# Fitting a helical minibinder to a DUF1349 protein

The site on this DUF1349 domain-containing protein, from an Actinomycetes bacterium, posed a mixed chemical problem. Its strands and loops placed aromatic rings, which favor burial, beside carboxylates, which are costly to strip of water without a polar partner. A 65-residue binder approached it with its first and fourth helices.

Target sequence: MPKDFYQAANSKEIIVNSRSLSWTSGNWSRDPVSLENNEGHLLVKAAEGSDWWRNTSYNFVHDDGHALLRSFDDGTAMEVTFRLNYTQNFDQCGIFVYADEENWTKASVEQSDGTPQLGAVVTINNSDWSTAPVSEWFGKLVTIRASRQGNALTIRAKSDGDFQMVRVAPLNENLLWQAGPYLCAPTGPNLIGEFTSWTIGDADSSLH

Starting binder: SAERRARLIEATRAFRERFDELPSDGNLEELLADPEPREALAGLSPADAAWLIERFRALVEERAR

The two are predicted to dock like this:
Amino acid sequence: MPKDFYQAANSKEIIVNSRSLSWTSGNWSRDPVSLENNEGHLLVKAAEGSDWWRNTSYNFVHDDGHALLRSFDDGTAMEVTFRLNYTQNFDQCGIFVYADEENWTKASVEQSDGTPQLGAVVTINNSDWSTAPVSEWFGKLVTIRASRQGNALTIRAKSDGDFQMVRVAPLNENLLWQAGPYLCAPTGPNLIGEFTSWTIGDADSSLH
Amino acid sequence: SAERRARLIEATRAFRERFDELPSDGNLEELLADPEPREALAGLSPADAAWLIERFRALVEERAR
């Protein structure tokens, strides 16, 4: 009996138009060392030393990370799902939101001495970074959601549970924005990111 | 710490740059002959320095096979 239809109709869920994106629907900011599509999962090998950072505290600019980018329109939200299985320091997988060298956001889980750190770097001329530990997510799938509406970029993330807020950041709506899955291996050898899902749909409700 | 992360990232990039210039039969001693990788090691803790050296030793040996 199709009971799920009646239960779904009574749900308080926000219905969001969402669709899967092909791994071929974007362009790499920097070609990975290798790519493999394994039964719908994208396995991506990062170049050693790859990173995204601009100035703050360190006074260097790194812009040679790997991001698979496509258009990211106002009023939409993009989700990327990856496996948190990497253990080398500063290895990271997540979502990258990019307009130009001075305007971008990366949101990821980044390994730091055995503790995975969920966070975001928001760059508006200079990088601004926040993190929080998510050790209980290790070995699991992680989804990071970037929602763009007006002058705001909202980052949420989850593993087994519900989405939690990571960051709300200003976003210059006059720029042309792209977004997609990303990975960096700033010090780790042979990072292979496993991306399992890439979707786009309507932006978050203004009601929160 | 943020300073440790920065030093290790910069040291890795210094090592990587020299490694990319190394011939396919080059060795770790040739990589470390360049002052930039050596100076970067001096900025690291002994544990981080050892870790970085062993990583690039493995890469050099793999390329030479």
């Amino acid at each position: 009996m199709p009971k799920d239809f009646y239960q779904a109709a009574n749900s308080k869920e926000i219905i969001v138009n969402s669709r899967s994106l092909s791994w071929t629907s974007g362009n790499w900011s920097r070609d990975p060392v290798s790519l493999e599509n394994n039964e719908g999962h994208l396995l991506v090998k990062a170049a050693e030393g790859s990173d995204w950072w601009r100035n703050t505290s360190y006074n260097f600019v790194h812009d040679d990370g790997h991001a698979l980018l496509r258009s990211f329109d106002d009023g939409t939200a993009m989700e990327v799902t990856f496996r948190l299985n990497y253990t080398q320091n500063f290895d990271q997988c997540g979502i990258f939101v990019y307009a130009d060298e001075e305007n971008w956001t990366k949101a990821s889980v980044e390994q730091s001495d055995g503790t995975p750190q969920l966070g975001a770097v928001v760059t508006i001329n200079n990088s601004d970074w926040s993190t929080a530990p998510v050790s209980e997510w290790f070995g699991k799938l992680v989804t990071i959601r970037a929602s763009r509406q007006g002058n705001a970029l909202t980052i949420r993330a989850k593993s087994d549970g519900d989405f939690q807020m990571v960051r709300v950041a200003p976003l210059n709506e006059n720029l042309l924005w792209q977004a997609g899955p990303y990975l960096c291996a700033p010090t780790g050898p042979n990072l292979i990111g496993e991306f399992t899902s890439w979707t786009i749909g309507d932006a978050d409700s203004s009601l929160h | 710490s943020a300073e440790r992360r920065a030093r290790l990232i910069e040291a890795t990039r210094a090592f990587r740059e020299r490694f990319d210039e190394l011939p396919s039969d080059g060795n770790l001693e040739e990589l470390l002959a360049d002052p930039e990788p050596r100076e970067a090691l001096a900025g690291l803790s002994p544990a981080d320095a050892a870790w970085l050296i062993e990583r690039f030793r493995a890469l050099v040996e793999e390329r030479a096979r």

All structures and changes in binding were computational predictions, unconfirmed by measurement. Each design was compared with the parent sequence, the best up to that point. Substitutions always refer to the binder.

## R13T

With R13T, in helix 1, the modelled interaction got weaker. Arg13 had hydrogen-bonded to the target's Gly49 backbone and His62, packed against His62 and formed a salt bridge with Asp64. The threonine design had no reliable placement, plausibly because a short, neutral side chain could not span those partners.

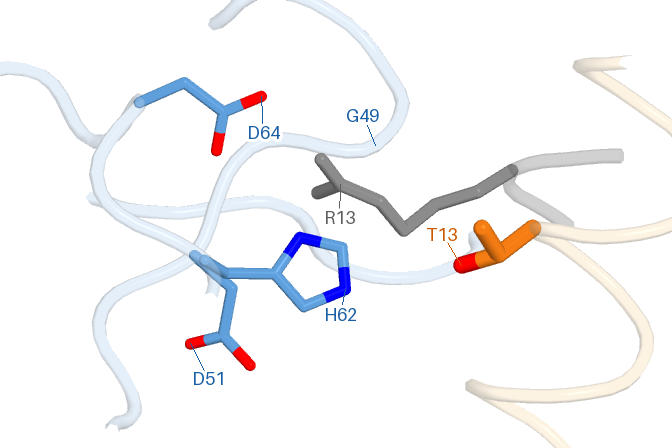
R13T near target Gly49, His62 and Asp64, with the old side chain gray, the new one orange and target residues blue. Only one of the repeated predictions is pictured each time, with dashes for its possible hydrogen bonds; the discussion ignores those that don't recur across predictions.

## A2F

A2F, near the start of helix 1, outperformed the parent sequence in silico and was carried forward. Ala2 had packed against target Tyr58 and made a backbone hydrogen bond to it. Phenylalanine kept both contacts and reached Trp53, Ser57 and Trp129, apparently filling an aromatic patch that a methyl group left open.

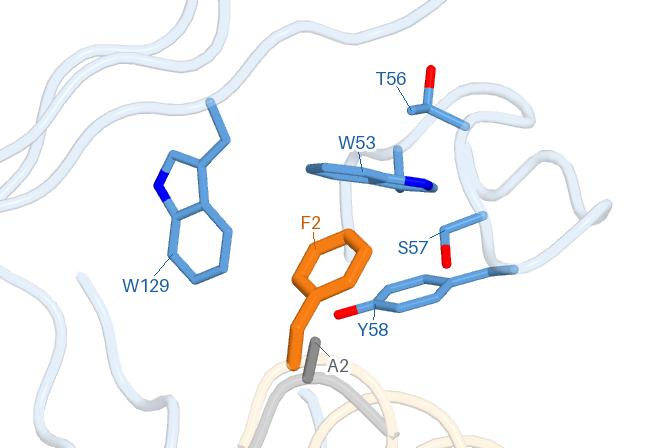
A2F with target Trp53, Ser57, Tyr58 and Trp129.

## R5Q/R16L

The modelled interaction became much weaker with R5Q/R16L, both in helix 1. Arg5 had lain against target Phe90 and Trp129 and paired with Glu110, despite Lys106 nearby; Arg16 had rested on Glu48. No convincing complex emerged, and this design alone could not apportion the blame.

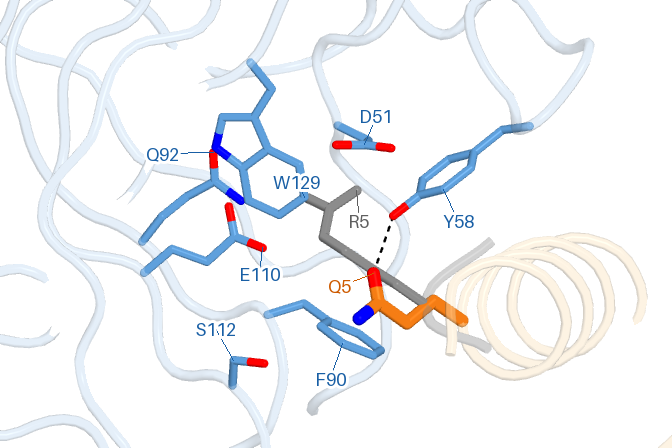
R5Q with target Phe90, Glu110 and Trp129.

## R13Y/A14F/A47R

R13Y/A14F/A47R underperformed in silico. Tyr13 only grazed target His62, losing arginine's polar network, and binder Glu10 lost its hydrogen bond to that histidine. Positions 14 and 47 (helix 4) made no lasting target contact before or after, leaving position 13 the likeliest cause.

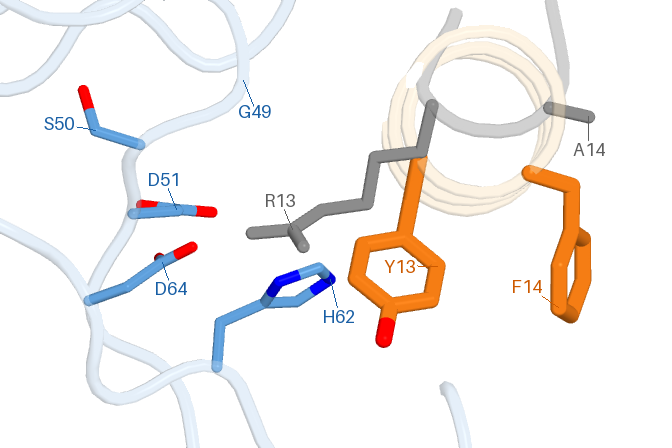
R13Y and A14F with target Gly49, His62 and Asp64.

## R5A/F56N

R5A/F56N weakened the modelled interaction and left the binding mode uncertain. Alanine could offer neither Arg5's charge nor its long packing surface. Phe56, in helix 4, had merely brushed target Glu48, although replacing it might also have disturbed the binder's fold.

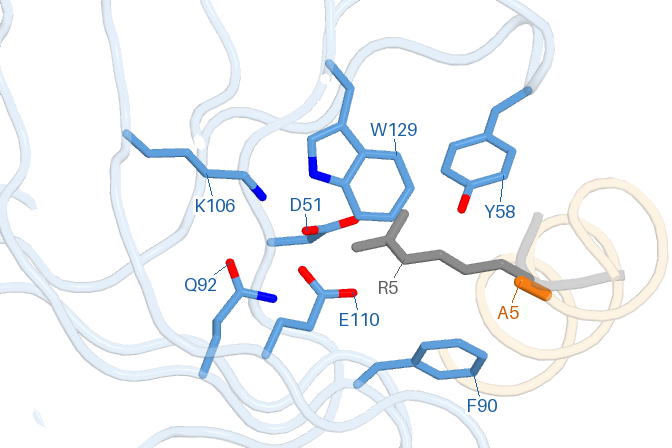
R5A with target Phe90, Lys106, Glu110 and Trp129.

## E36S

E36S performed about the same in silico and was not kept. Neither residue at this helix 3 position engaged the target. Binder Arg16 stopped packing against target Glu48, with no evident cost.

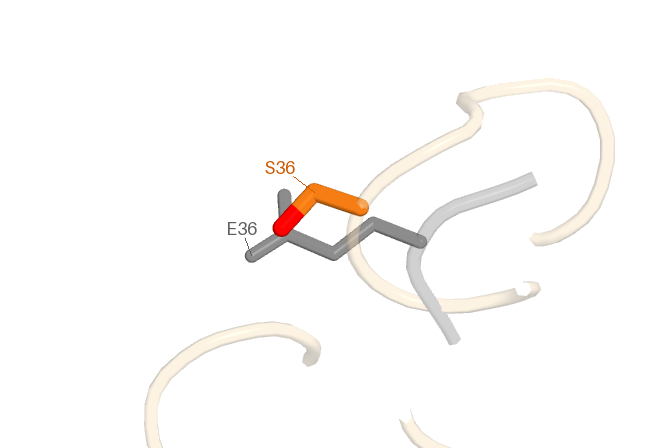
E36S, with no target residue close enough to be drawn.

## R16L

R16L strengthened the modelled interaction and joined the parent sequence. Leucine packed against target Glu48, as arginine had. Elsewhere, binder Arg5 gained a salt bridge to target Asp51, and binder Arg55 reached Gly188, so the benefit may have been indirect. This result also implicated R5Q in the earlier paired loss.

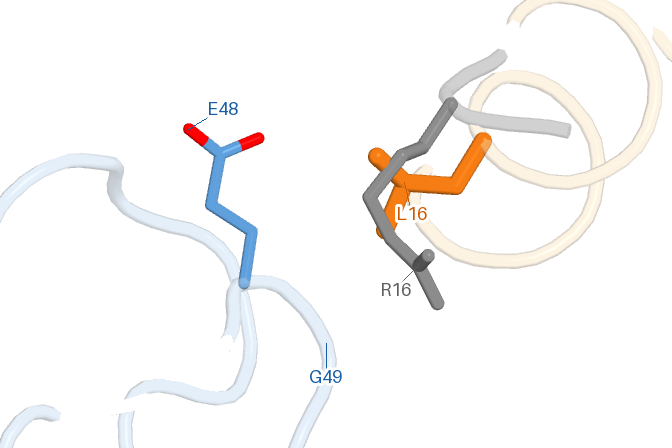
R16L with target Glu48 and Gly49.

## R13Q

R13Q underperformed by a wide margin in silico. Glutamine preserved the hydrogen bond to the target's Gly49 backbone and the packing on His62, which binder Ile9 now touched too. The salt bridge to Asp64 was gone, suggesting that a neutral hydrogen-bond donor could not replace the charge.

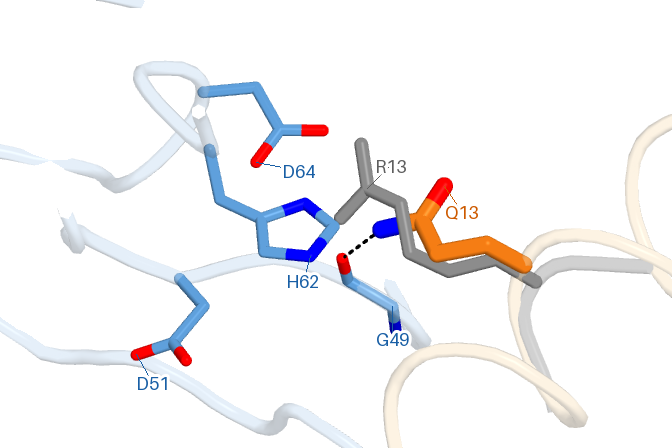
R13Q with target Gly49, His62 and Asp64.

## R5W/I9F/L59Y

R5W/I9F/L59Y made the modelled interaction far weaker, with no dependable docking. Tryptophan could not reproduce Arg5's salt bridges to target Asp51 and Glu110. Phenylalanine may have crowded the spot where Ile9, in helix 1, met target Pro186 and Thr187. Leu59, in helix 4, had only skimmed Glu48. The effects could not be separated.

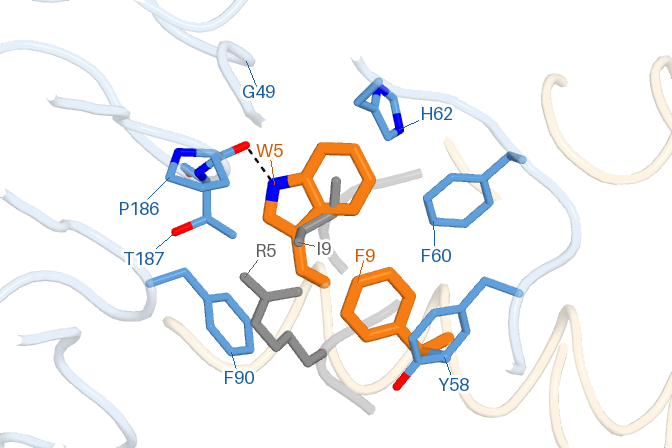
R5W and I9F with target Tyr58, Phe90, Pro186 and Thr187.

## I9E/L59Y

In silico, I9E/L59Y greatly underperformed the parent sequence. The binder again found no trustworthy position. Glutamate put a charge where isoleucine had packed against target Pro186 and Thr187, a probable desolvation penalty. Because L59Y appeared in both this design and the previous one, it remained a suspect too.

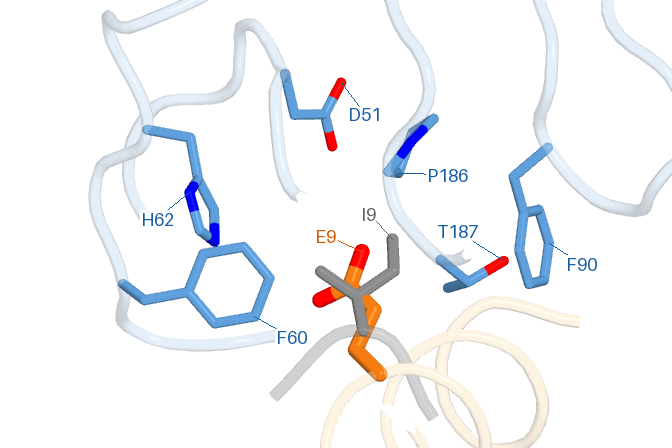
I9E with target Asp51, Phe90, Pro186 and Thr187.

## T12H/S24A/R55Q

With T12H/S24A/R55Q the modelled interaction grew much stronger, and all three were carried forward. In helix 1, Thr12 had simply packed on target Thr187; histidine kept that contact, lay against Glu48, and hydrogen-bonded to Glu48 and the Thr187 backbone. In helix 4, Gln55 replaced arginine's salt bridge to Glu48 with a hydrogen bond, retaining the bond to the Thr187 backbone and the packing on Pro189.

Position 24, in a binder loop, stayed clear of the target. Binder Arg5 exchanged its Asp51 salt bridge for a hydrogen bond to target Tyr58. The denser polar network around Glu48 plausibly explained the gain, though no substitution was tested alone.

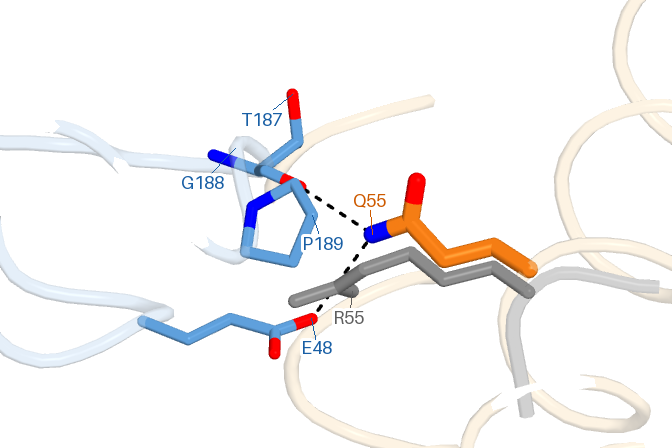
R55Q with target Glu48, Thr187, Gly188 and Pro189.

## F2M/R13Q/Q55M

F2M/R13Q/Q55M left the modelled interaction much weaker. Met2 still met target Trp53 and Trp129 but stopped packing on Ser57 and Tyr58. Gln13 scarcely reached His62, and Met55 lay against Thr187 and Pro189 without glutamine's hydrogen bonds. R13Q had already been very costly alone, so the other two could not be judged.

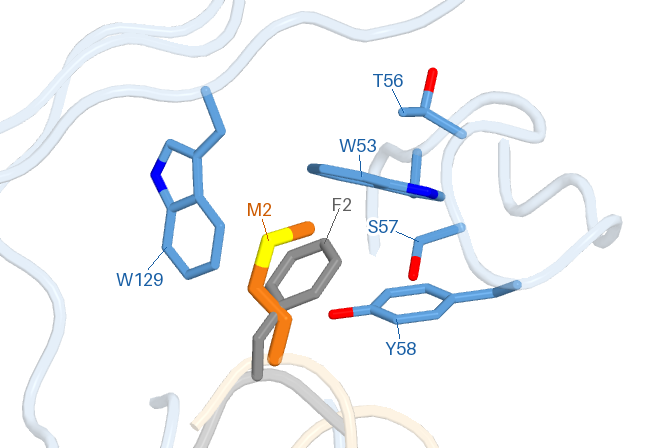
F2M with target Trp53, Ser57, Tyr58 and Trp129.

## W51T/L59H

W51T/L59H, both in helix 4, outperformed the parent sequence in silico and replaced it. Thr51 gave up tryptophan's packing on target Thr187, and binder Gln55 left Pro189. His59, however, packed against Glu48 and hydrogen-bonded to it, where leucine had hardly made contact. Another partner for that carboxylate may have outweighed the lost packing, although relief from tryptophan's bulk could also have helped.

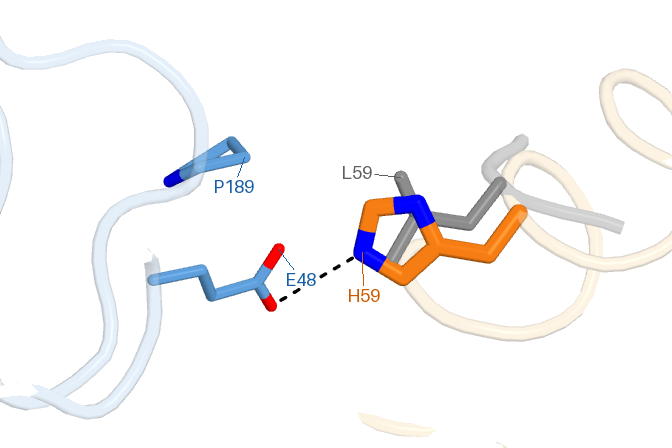
L59H with target Glu48 and Pro189.

## A6I/Q55P/F56Q

A large weakening of the modelled interaction followed A6I/Q55P/F56Q. In helix 1, Ile6 added target Phe60 to alanine's contact with Tyr58, while position 56 remained marginal. Pro55 lost the hydrogen bonds to target Glu48 and the Thr187 backbone. Proline also disrupts helices, making it the most plausible culprit.

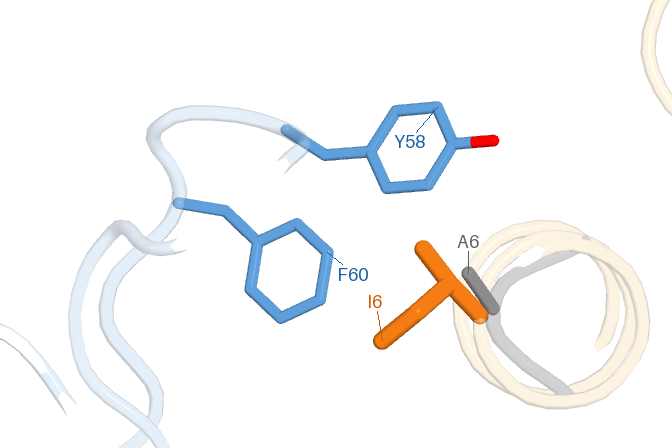
A6I with target Tyr58 and Phe60.

## A6R/I9Q/E10D

A6R/I9Q/E10D, all in helix 1, underperformed in silico. Arg6 packed on target Tyr58, as alanine had. Gln9 kept Pro186, reached Phe60 and hydrogen-bonded to Asp51, but left Phe90, and the shorter Asp10 nearly lost Phe60. Binder Phe2 and Arg5 also slipped off target Trp53 and Trp129, respectively. The new hydrogen bond apparently did not repay the lost aromatic packing.

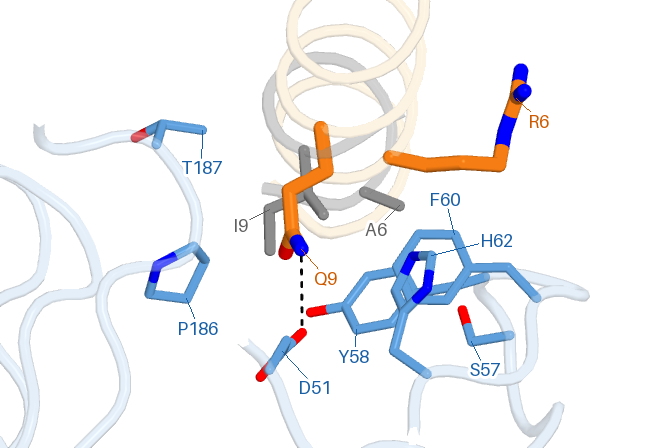
I9Q and A6R with target Asp51, Tyr58, Phe60 and Pro186.

## A6R/R13F/H59S

The modelled interaction was far weaker for A6R/R13F/H59S. Arg6 again rested on target Tyr58. Phe13 kept only the packing on His62, and Ser59 no longer reached Glu48. Polar anchors on both binding helices thus vanished together, and either loss could have contributed.

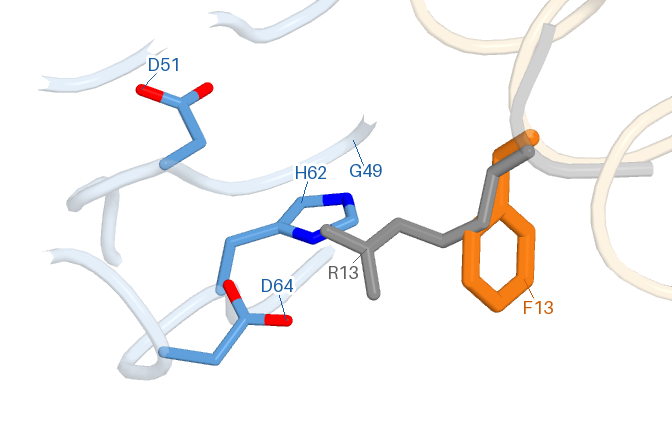
R13F with target Gly49, His62 and Asp64.

## A6H/R13M

A6H/R13M also underperformed the parent sequence in silico. His6 extended the packing from target Tyr58 to Phe60. Met13 still lay against His62 but lacked arginine's hydrogen bonds and salt bridge, suggesting that length alone was insufficient there.

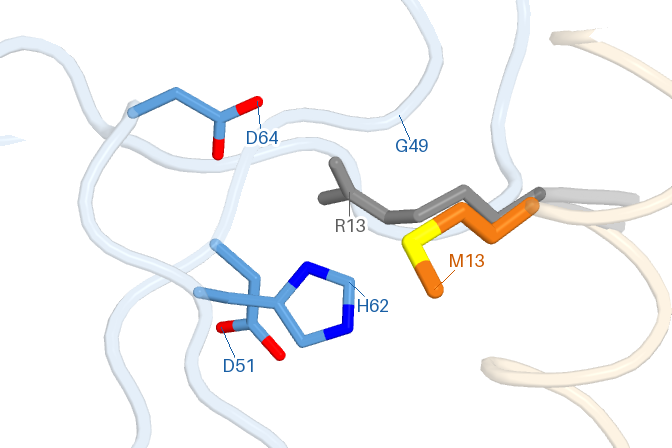
R13M with target Gly49, His62 and Asp64.

## R5L

R5L alone made the modelled interaction much weaker. Leucine retained target Phe90 but lost Trp129, the Tyr58 hydrogen bond and the Glu110 salt bridge, and binder Ile9 came off Pro186. Removing the positive charge near target Lys106 did not compensate. Arginine probably suited this spot because it could both lie against rings and pair with an acid.

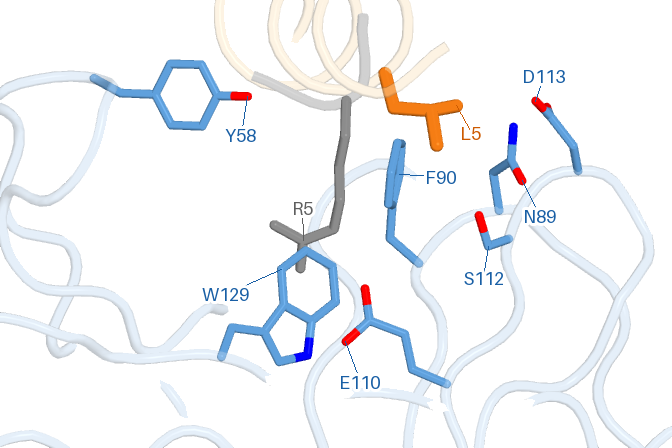
R5L with target Tyr58, Phe90, Glu110 and Trp129.

## What this target wants from a binder

The best design carried A2F/T12H/R16L/S24A/W51T/R55Q/L59H. It far outperformed the starting binder in silico, with a confidently predicted interface.

Final binder: SFERRARLIEAHRAFLERFDELPADGNLEELLADPEPREALAGLSPADAATLIEQFRAHVEERAR

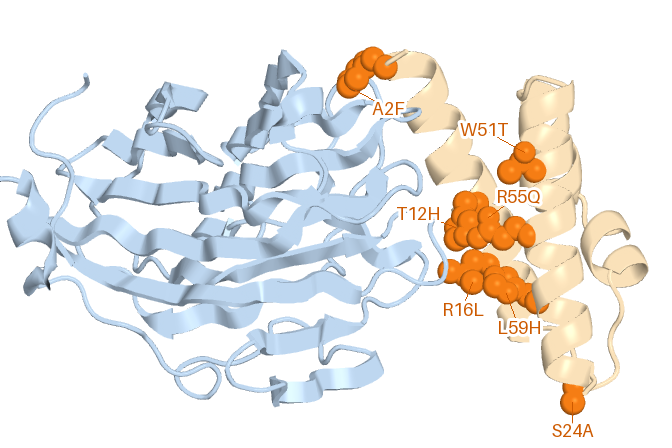
The final complex, with the target pale blue, the binder pale orange and side chains differing from the start as orange spheres.

The predictions favored a first helix with phenylalanine at position 2, against target Trp53, Tyr58 and Trp129, and arginine at positions 5 and 13, paired with target Glu110 and Asp64. Every design replacing either arginine lost ground, whether the replacement was small, polar, aliphatic or aromatic. Isoleucine at position 9 appeared to suit target Phe90 and Pro186, though its alternatives were tested only in combination.

Around target Glu48 and the Thr187 backbone, the models preferred hydrogen-bonding side chains that need no charge: binder His12, Gln55 and His59, each introduced alongside other substitutions. Leucine was favored over arginine at position 16, despite ending with no steady target contact. The predictions argued against proline in helix 4, and against giving up these polar anchors for hydrophobic contact alone.